The surface covered by the binder is a group of β-strands and their connecting loops on a C-type lysozyme inhibitor domain-containing protein from Rubrivivax. The strands mix nonpolar side chains with polar and charged ones, including several arginines, while the loops contribute aspartates and a glycine. The binder is a nanobody, with three variable loops (CDR1, CDR2 and CDR3) on a supporting framework.

Target sequence: MKRLVFFAPVAATACAAPTVDEIHALFACDDGRTLDVVFVPERELARLAWDGDTLELPQQRTGSGYAYSNGRVGLRGKGTELQLEIGRRVPVDCREVRRKPLAER

Starting nanobody: DVQLQESGGGSVQAGGSLTLSCTASGLGGSIYLMGWYRQAPGKERELIATILDRVDANYKDSVQGRFIITRDNTGDNTKSTVTLQMNRLKPEDTAVYYCNTQTIGFGAATWGQGTRVTVSS

Structure prediction before any mutation:
């Protein structure tokens, strides 16, 4: 019996999950931090490596540029400039230093 | 355990040059972002230059064209020397200069004592 079955079900494998565009960016901040950020516009979120974990920061409305926040930690930026917002502290200025190349895992 | 040592500070007349050096050791073969920061009297510390590998340098506008960051790794990438060549120094460049590195991701930055640069008019 053949199948039909076709299916590759595996195919599922082959049909693989849809490709999700991710933008990997590295920022250097005035306070000595380095931010490893993954923007996922299709899911309206950014992921930020944070204290050994990963924060998911939902996109917020903004007039220009971008804003992502979980209410405690936020990223607000335009172009290559980004401000890190932690609670009610003075925002920290950061600058994109590069997209993360494949060699940096 | 990464170890950092700054050196090369001193006093110089405006228009002069200085070379700062930072030796980092304990690198585990990973590429690190290395940076120079400075803190002038009465101001917050600011990042002025970064280098991610041996050629990808970025500069704050106030030093662009006058300062040159370079980096030399040992053949096994366990040590790195980062140099900041400072040319055409101005009195506003007077500050304590710090070198630092972080692994990619998020961790607490620790600061050494830095190296003092004084530029007289």
């Amino acid at each position: 019996m053949k199948r039909l079955v076709f299916f590759a079900p595996v195919a599922a494998t082959a049909c693989a999950a849809p490709t999700v565009d991710e933008i990997h960016a590295l920022f250097a901040c005035d306070d000595g931090r380095t931010l490893d950020v993954v923007f996922v516009p299709e899911r309206e979120l950014a992921r930020l490596a944070w204290d050994g974990d990963t924060l998911e920061l939902p996109q917020q409305r903004t007039g220009s540029g971008y804003a992502y926040s979980n209410g405690r930690v936020g990223l607000r930026g335009k172009g290559t400039e980004l401000q890190l917002e932690i609670g009610r502290r003075v925002p920290v200025d950061c600058r994109e230093v590069r997209r993360k190349p494949l060699a940096e895992r | 355990d990464v170890q950092l040592q700054e050196s090369g500070g001193g006093s110089v007349q405006a228009g002069g040059s200085l070379t700062l050096s930072c030796t980092a050791s304990g690198l585990g073969g990973s590429i690190y972002l290395m940076g120079w920061y400075r803190q002038a009297p009465g101001k917050e510390r600011e990042l002025i230059a970064t280098i991610l590998d041996r050629v990808d340098a970025n500069y704050k506008d106030s030093v662009q064209g006058r300062f040159i960051i370079t980096r030399d790794n040992t053949g096994d990438n366990t040590k790195s020397t980062v140099t900041l060549q400072m040319n055409r120094l101005k009195p506003e460049d007077t500050a304590v200069y710090y070198c630092n590195t972080q692994t990619i991701g998020f961790g607490a930055a620790t600061w050494g004592q830095g190296t003092r640069v004084t530029v007289s008019s």

Every structure and effect on binding here is a computed estimate, not a measurement. Numbering runs sequentially along each chain, without an antibody scheme, and residues belong to the binder unless marked as the target's. Each mutant is made from, and compared with, the current lead, initially the starting nanobody.

## Mutant 1: positions 54 and 56

R54→D/D56→I, in CDR2, is predicted to bind more weakly. One charge is reversed and another gives way to a branched hydrocarbon. Neither this mutant nor the start can be placed reliably on the target, so contacts cannot explain the difference.

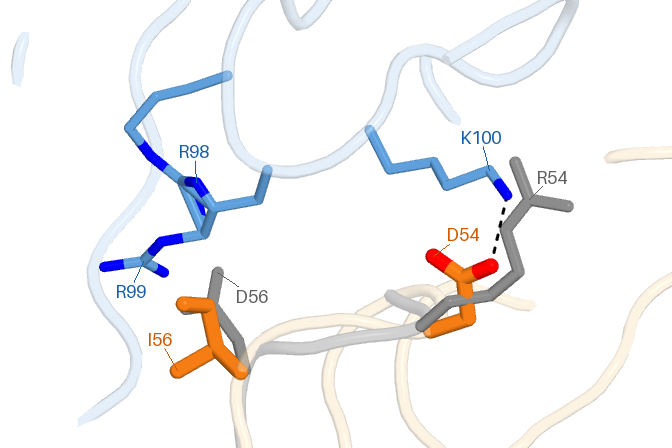
R54→D/D56→I near target R98, R99 and K100, with the old binder overlaid on the new pose, old side chains in gray, new ones in orange and target residues in blue. Each close-up shows one of several predicted models, with close polar atoms joined by dashes; the text goes by what most predictions agree on, which may be fewer bonds.

## Mutant 2: position 33

L33→N, in CDR1, ranks worse. A polar amide replaces a nonpolar side chain of similar size. Hydrophobic character may matter here, but without a dependable binding arrangement for either version, that remains an inference.

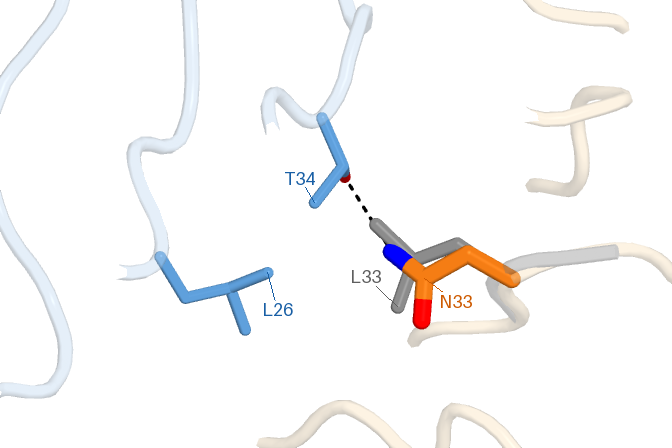
L33→N beside target L26 and T34, with the old binder overlaid on the new pose.

## Mutant 3: positions 102 and 106

Q102→N/F106→W, in CDR3, is predicted to bind more tightly and becomes the current lead. A credible complex now emerges. N102 hydrogen-bonds to the backbone of target G32 and rests against target G32 and R33, while W106 only grazes target R33. The shorter amide may suit a close approach to the strand, although neither mutation can take the credit alone.

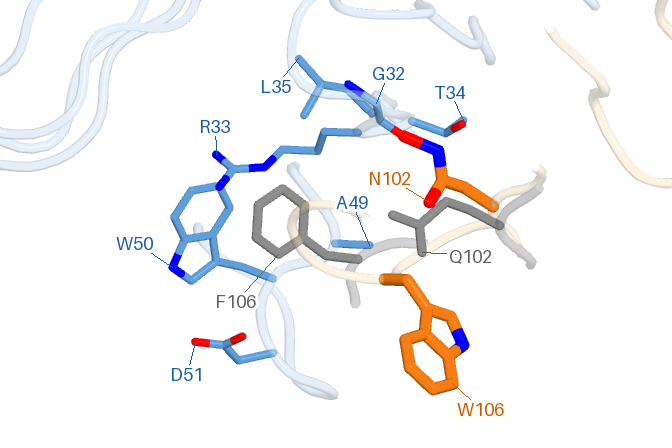
Q102→N/F106→W among target G32, R33, T34, A49 and D51.

## Mutant 4: positions 102, 104, 108 and 109

N102→H/I104→K/A108→T/A109→E, all in CDR3, brings a large predicted loss. In the lead, N102 bonds to the backbone of target G32, I104 meets target D36, A108 skims target D31 and R33, and A109 lies against target G32. The mutant has no reliable placement. Larger side chains and new charges may be hard to accommodate so near the target.

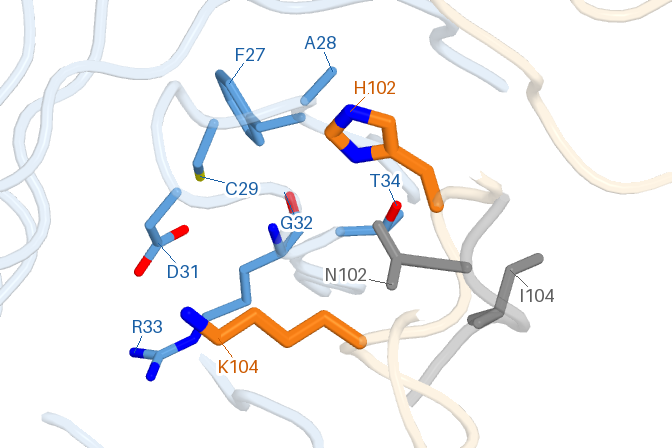
N102→H/I104→K overlaid on the earlier pose, near target A28, D31, G32, R33 and T34.

## Mutant 5: position 104

I104→V is predicted to be harmless, ranking about level, and the lead keeps isoleucine. The shorter side chain gives up target D36 and only brushes target D51. Elsewhere, W106 gains contact with target L84 while L33 loses target A28. These shifts may offset one another, and a slightly smaller nonpolar residue seems acceptable here.

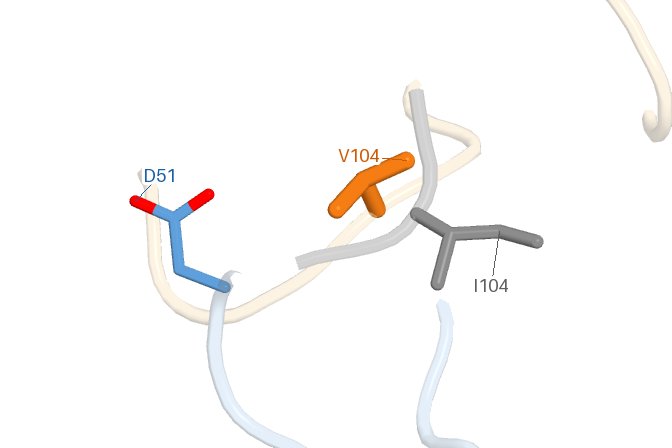
I104→V near target D51, with the old binder superimposed on the new pose.

## Mutant 6: positions 104 and 107

I104→W/G107→L ranks far worse. The lead sets I104 against target D36 and G107 at the edge of target R33, whereas the mutant's position is uncertain. Both mutations add bulk to CDR3, and losing glycine also restricts the backbone, so crowding or a changed loop shape is plausible.

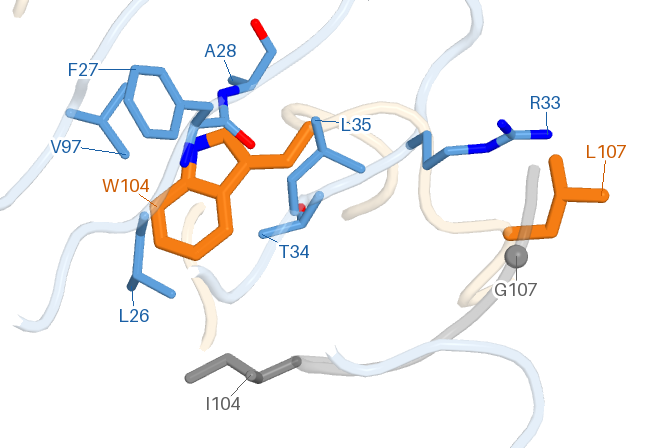
I104→W/G107→L overlaid on the earlier pose, near target L26, R33, T34 and V97.

## Mutant 7: positions 52 and 105

L52→W/G105→L is expected to hurt greatly. L52 in CDR2 had leaned on target R98, and G105 in CDR3 had lightly touched target T34, A49 and D51. No trustworthy complex remains. Either enlargement could keep its loop from approaching the surface.

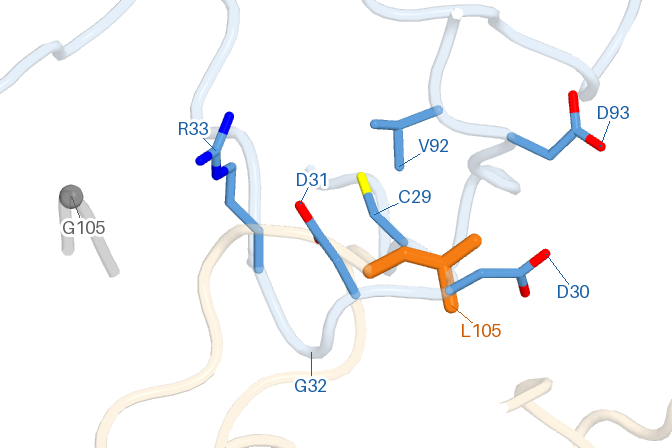
G105→L superimposed on the earlier pose, near target C29, D30, D31, G32 and R33.

## Mutant 8: positions 32, 56, 102 and 106

Y32→K/D56→T/N102→Q/W106→F is a predicted loss. Y32 has no consistent partner in the lead, and D56 only just reaches target R98. The other two mutations undo mutant 3, and the binding arrangement becomes uncertain again. This fits a useful role for that CDR3 pair, though the accompanying changes may contribute.

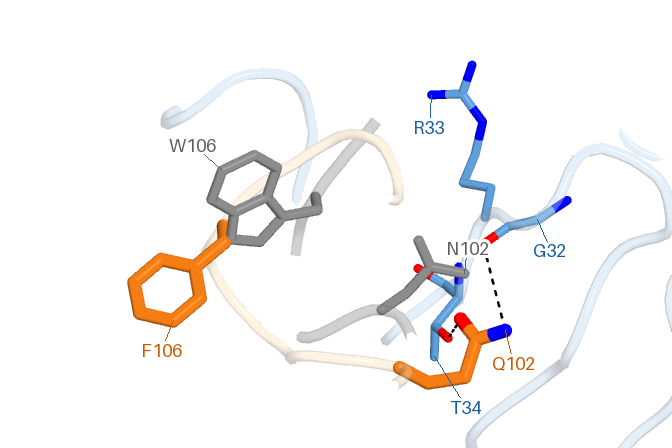
N102→Q/W106→F beside target G32, R33 and T34.

## Mutant 9: positions 56 and 102

D56→N/N102→D is predicted to bind far more weakly, and the mutant cannot be placed with confidence. Aspartate resembles asparagine in shape but lacks the amide NH₂ that can donate a hydrogen bond to the backbone of target G32. That may matter more than neutralizing D56, whose contact with target R98 is marginal, but the effects are not separated.

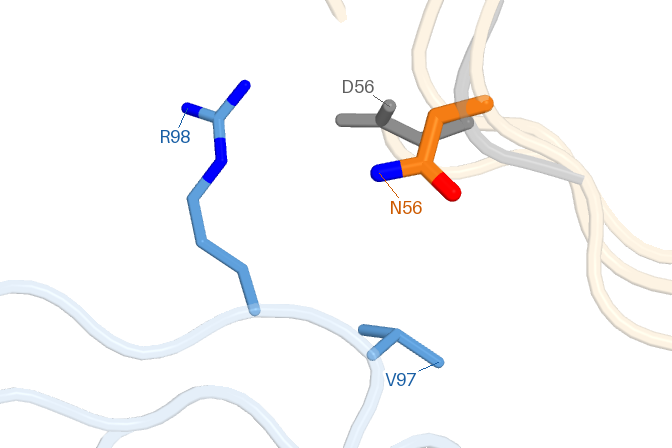
D56→N overlaid on the earlier pose, near target V97 and R98.

## Mutant 10: positions 56 and 109

D56→R/A109→G ranks far worse. Arginine would bring positive charge toward target R98, and glycine removes the methyl group resting on target G32. Charge repulsion is a reasonable guess, but there is no dependable mutant complex to check it against.

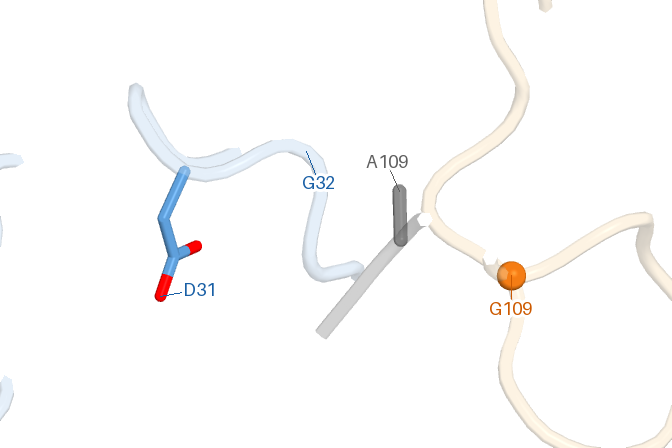
A109→G overlaid on the earlier pose, beside target D31 and G32.

## Mutant 11: positions 31 and 56

I31→E/D56→E is a predicted gain, and both mutations are carried forward. Where D56 scarcely reached target R98, E56 forms a salt bridge with it, plausibly because glutamate is one methylene longer. Position 31 in CDR1 has no steady contact before or after, though it may still contribute. Elsewhere, W106 gains target G52 and L33 loses target A28.

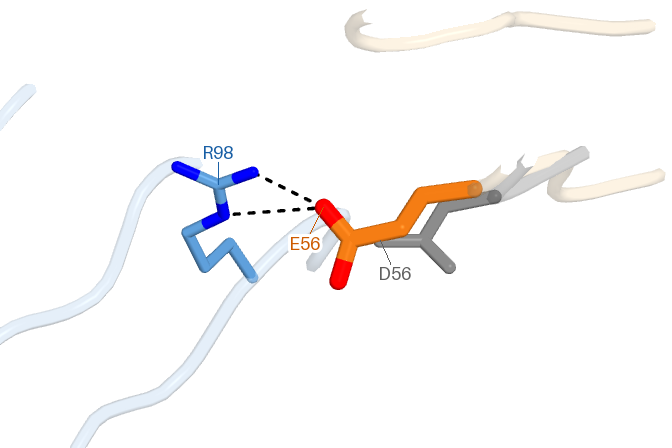
D56→E beside target R98.

## Mutant 12: positions 52, 56, 104 and 105

L52→Y/E56→Q/I104→E/G105→M is predicted to be very harmful. In the current lead, L52 and E56 engage target R98, I104 lies across target L26, T34 and D36, and G105 makes backbone-to-backbone hydrogen bonds with target T34 and D51. The mutant has no convincing placement. Possible causes include losing the salt bridge, putting an acid near target D36 and crowding the backbone pairing.

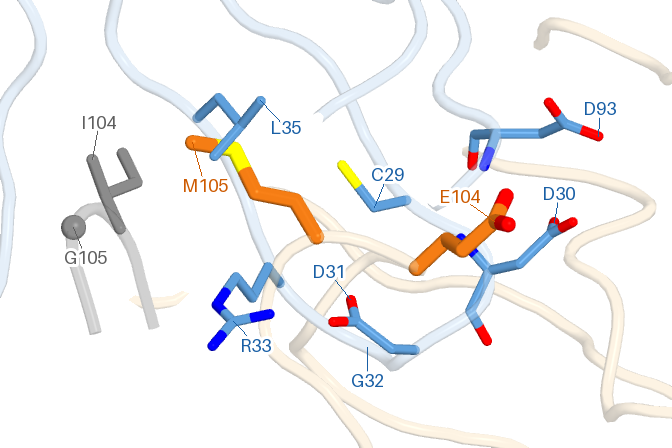
I104→E/G105→M superimposed on the earlier pose, near target D30, D31, G32, R33 and L35.

## Mutant 13: positions 56 and 58

E56→S/N58→E, in CDR2, is expected to hurt. The short, neutral serine loses the salt bridge to target R98. N58 had rested on target V97 and bonded to its backbone, whereas E58 merely grazes target E96 and V97. The losses extend further: D53 gives up its own salt bridge to target R98, and I104 and G105 lose their hold on target T34.

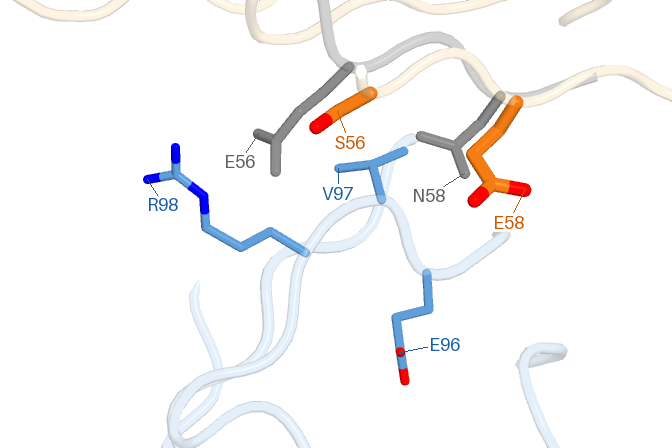
E56→S/N58→E near target E96, V97 and R98.

## Mutant 14: positions 56, 58, 102 and 105

E56→D/N58→P/N102→Y/G105→D ranks worse. Y102 still bonds to the target backbone, at G32 and R33, but D56 loses the salt bridge, P58 loses the bond to target V97, and D105 no longer pairs with target T34 and D51. Neighboring I104 and W106 also shed contacts, and K60 approaches the like charge of target R95. These costs apparently outweigh anything tyrosine offers.

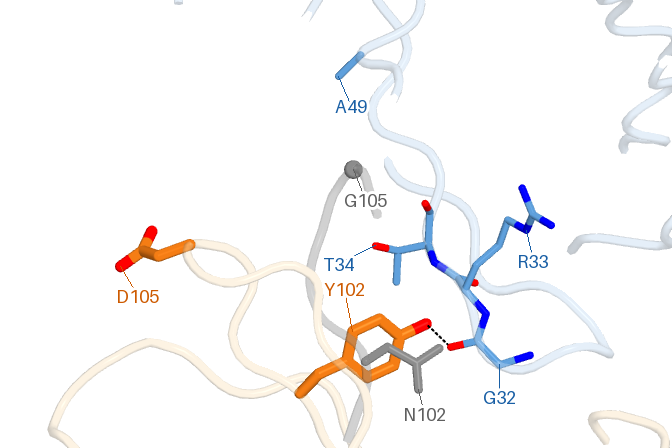
N102→Y/G105→D among target G32, R33, T34 and A49.

## Mutant 15: position 103

T103→R, in CDR3, is predicted to be helpful and joins the current lead. Neither residue touches the target consistently. Moreover, I104 loses contact with target T34 and D36, and G105 loses its bond to target T34. The predicted gain belongs to this single mutation, yet the contacts do not explain it.

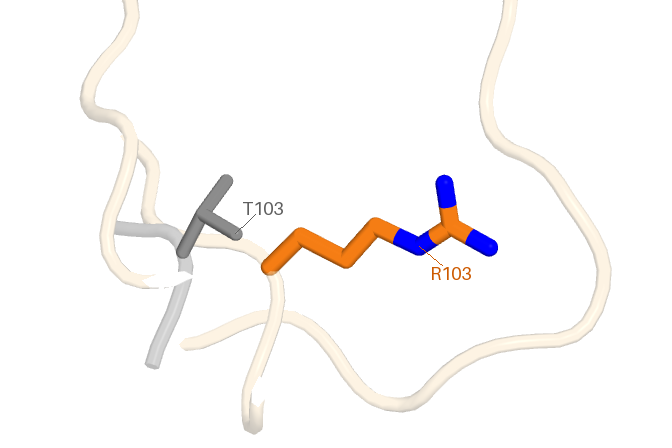
T103→R, with the old binder overlaid on the new pose and no target residue close enough to draw.

## Mutant 16: positions 50, 52, 56 and 58

T50→V/L52→I/E56→K/N58→L, all in CDR2, is predicted to bind more weakly. V50 and I52 maintain contact with the stretch at target V97 and R98. However, leucine cannot reproduce the hydrogen bond from N58 to target V97, K56 trades a faint contact with target R98 for one with target V97, and L33 loses target V97. The missing amide and reversed charge are plausible causes.

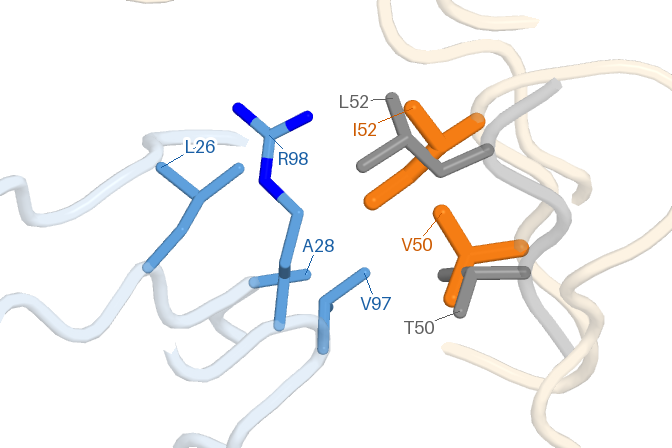
T50→V/L52→I near target L26, A28, V97 and R98.

## Mutant 17: position 108

A108→S leaves predicted binding essentially unchanged and is not adopted. Serine adds a hydroxyl to CDR3, but like the alanine it finds no steady partner on the target.

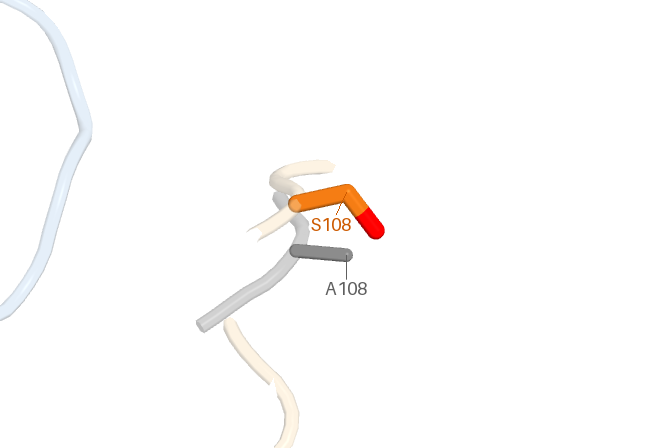
A108→S, with no target residue near enough to show.

## Mutant 18: positions 30, 31, 108 and 109

S30→G/E31→N/A108→S/A109→G ranks better and becomes the current lead. S108 now hydrogen-bonds to the backbone of target D31. G30, N31 and G109 make no steady contact, so a salt bridge between E31 and target R98, present in the preceding lead, is lost. L33 shifts from target V97 to target T34, N58 moves its hydrogen bond to target R95, E56 settles against target R98, and N102 fits less closely against target T34.

Since A108→S alone was neutral, its new bond seems to depend on context, perhaps on flexibility from G109. A109→G also appeared in mutant 10, which shows why a losing combination need not rule out each of its members.

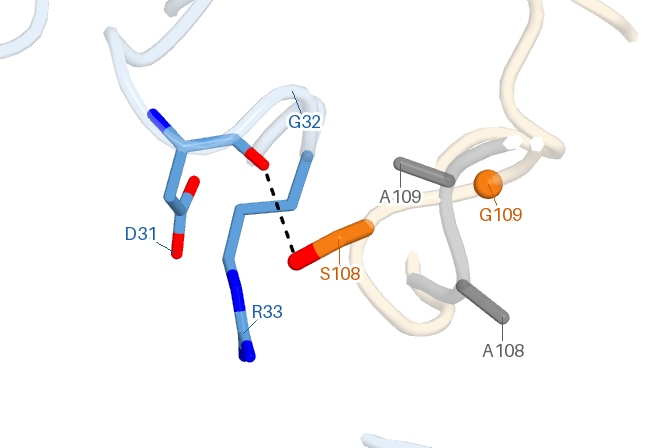
A108→S/A109→G near target D31, G32 and R33, with the old binder superimposed on the new pose.

## What the predictions favor

Mutant 18 is the best design overall. It carries S30→G/I31→N/D56→E/Q102→N/T103→R/F106→W/A108→S/A109→G and ranks far better than the start, with moderate confidence in its predicted interface.

Final nanobody: DVQLQESGGGSVQAGGSLTLSCTASGLGGGNYLMGWYRQAPGKERELIATILDRVEANYKDSVQGRFIITRDNTGDNTKSTVTLQMNRLKPEDTAVYYCNTNRIGWGSGTWGQGTRVTVSS

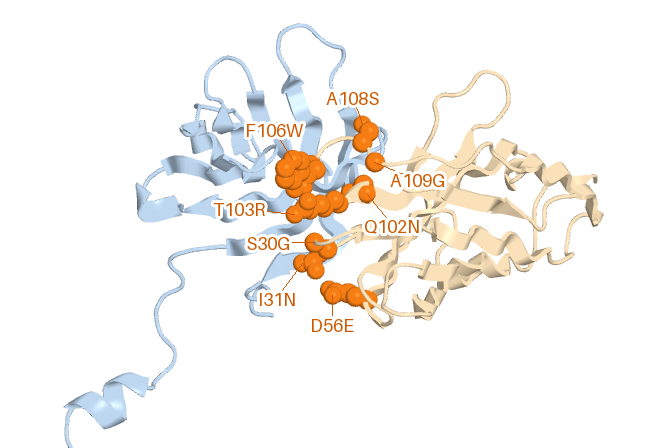
The whole final complex, with the target pale blue, the binder pale orange and side chains that differ from the start shown as orange spheres.

The predictions favor a CDR3 that hydrogen-bonds to the target's backbone. A short amide at 102 engages target G32 and T34, glycine at 105 pairs with target T34 and D51, and a small hydroxyl at 108 can reach target D31. Alongside these, a modest nonpolar residue at 104 covers target L26 and T34, and tryptophan at 106 rests on target D51 and G52. Arginine is preferred at 103, for reasons that remain unclear.

CDR2 covers target R95, V97 and R98, where the favored combination is leucine at 52, glutamate at 56 and asparagine at 58, supported by the backbone of Y59. In CDR1, leucine is preferred to asparagine at 33. Framework residues Y37, L47 and W111 meet the segment from target A28 to G32, although no mutant tests them.

The changes to avoid, judging from combined mutations, are bulk or charge at 104 and 105, bulk at 107, positive charge at 56, and loss of the asparagines at 58 and 102.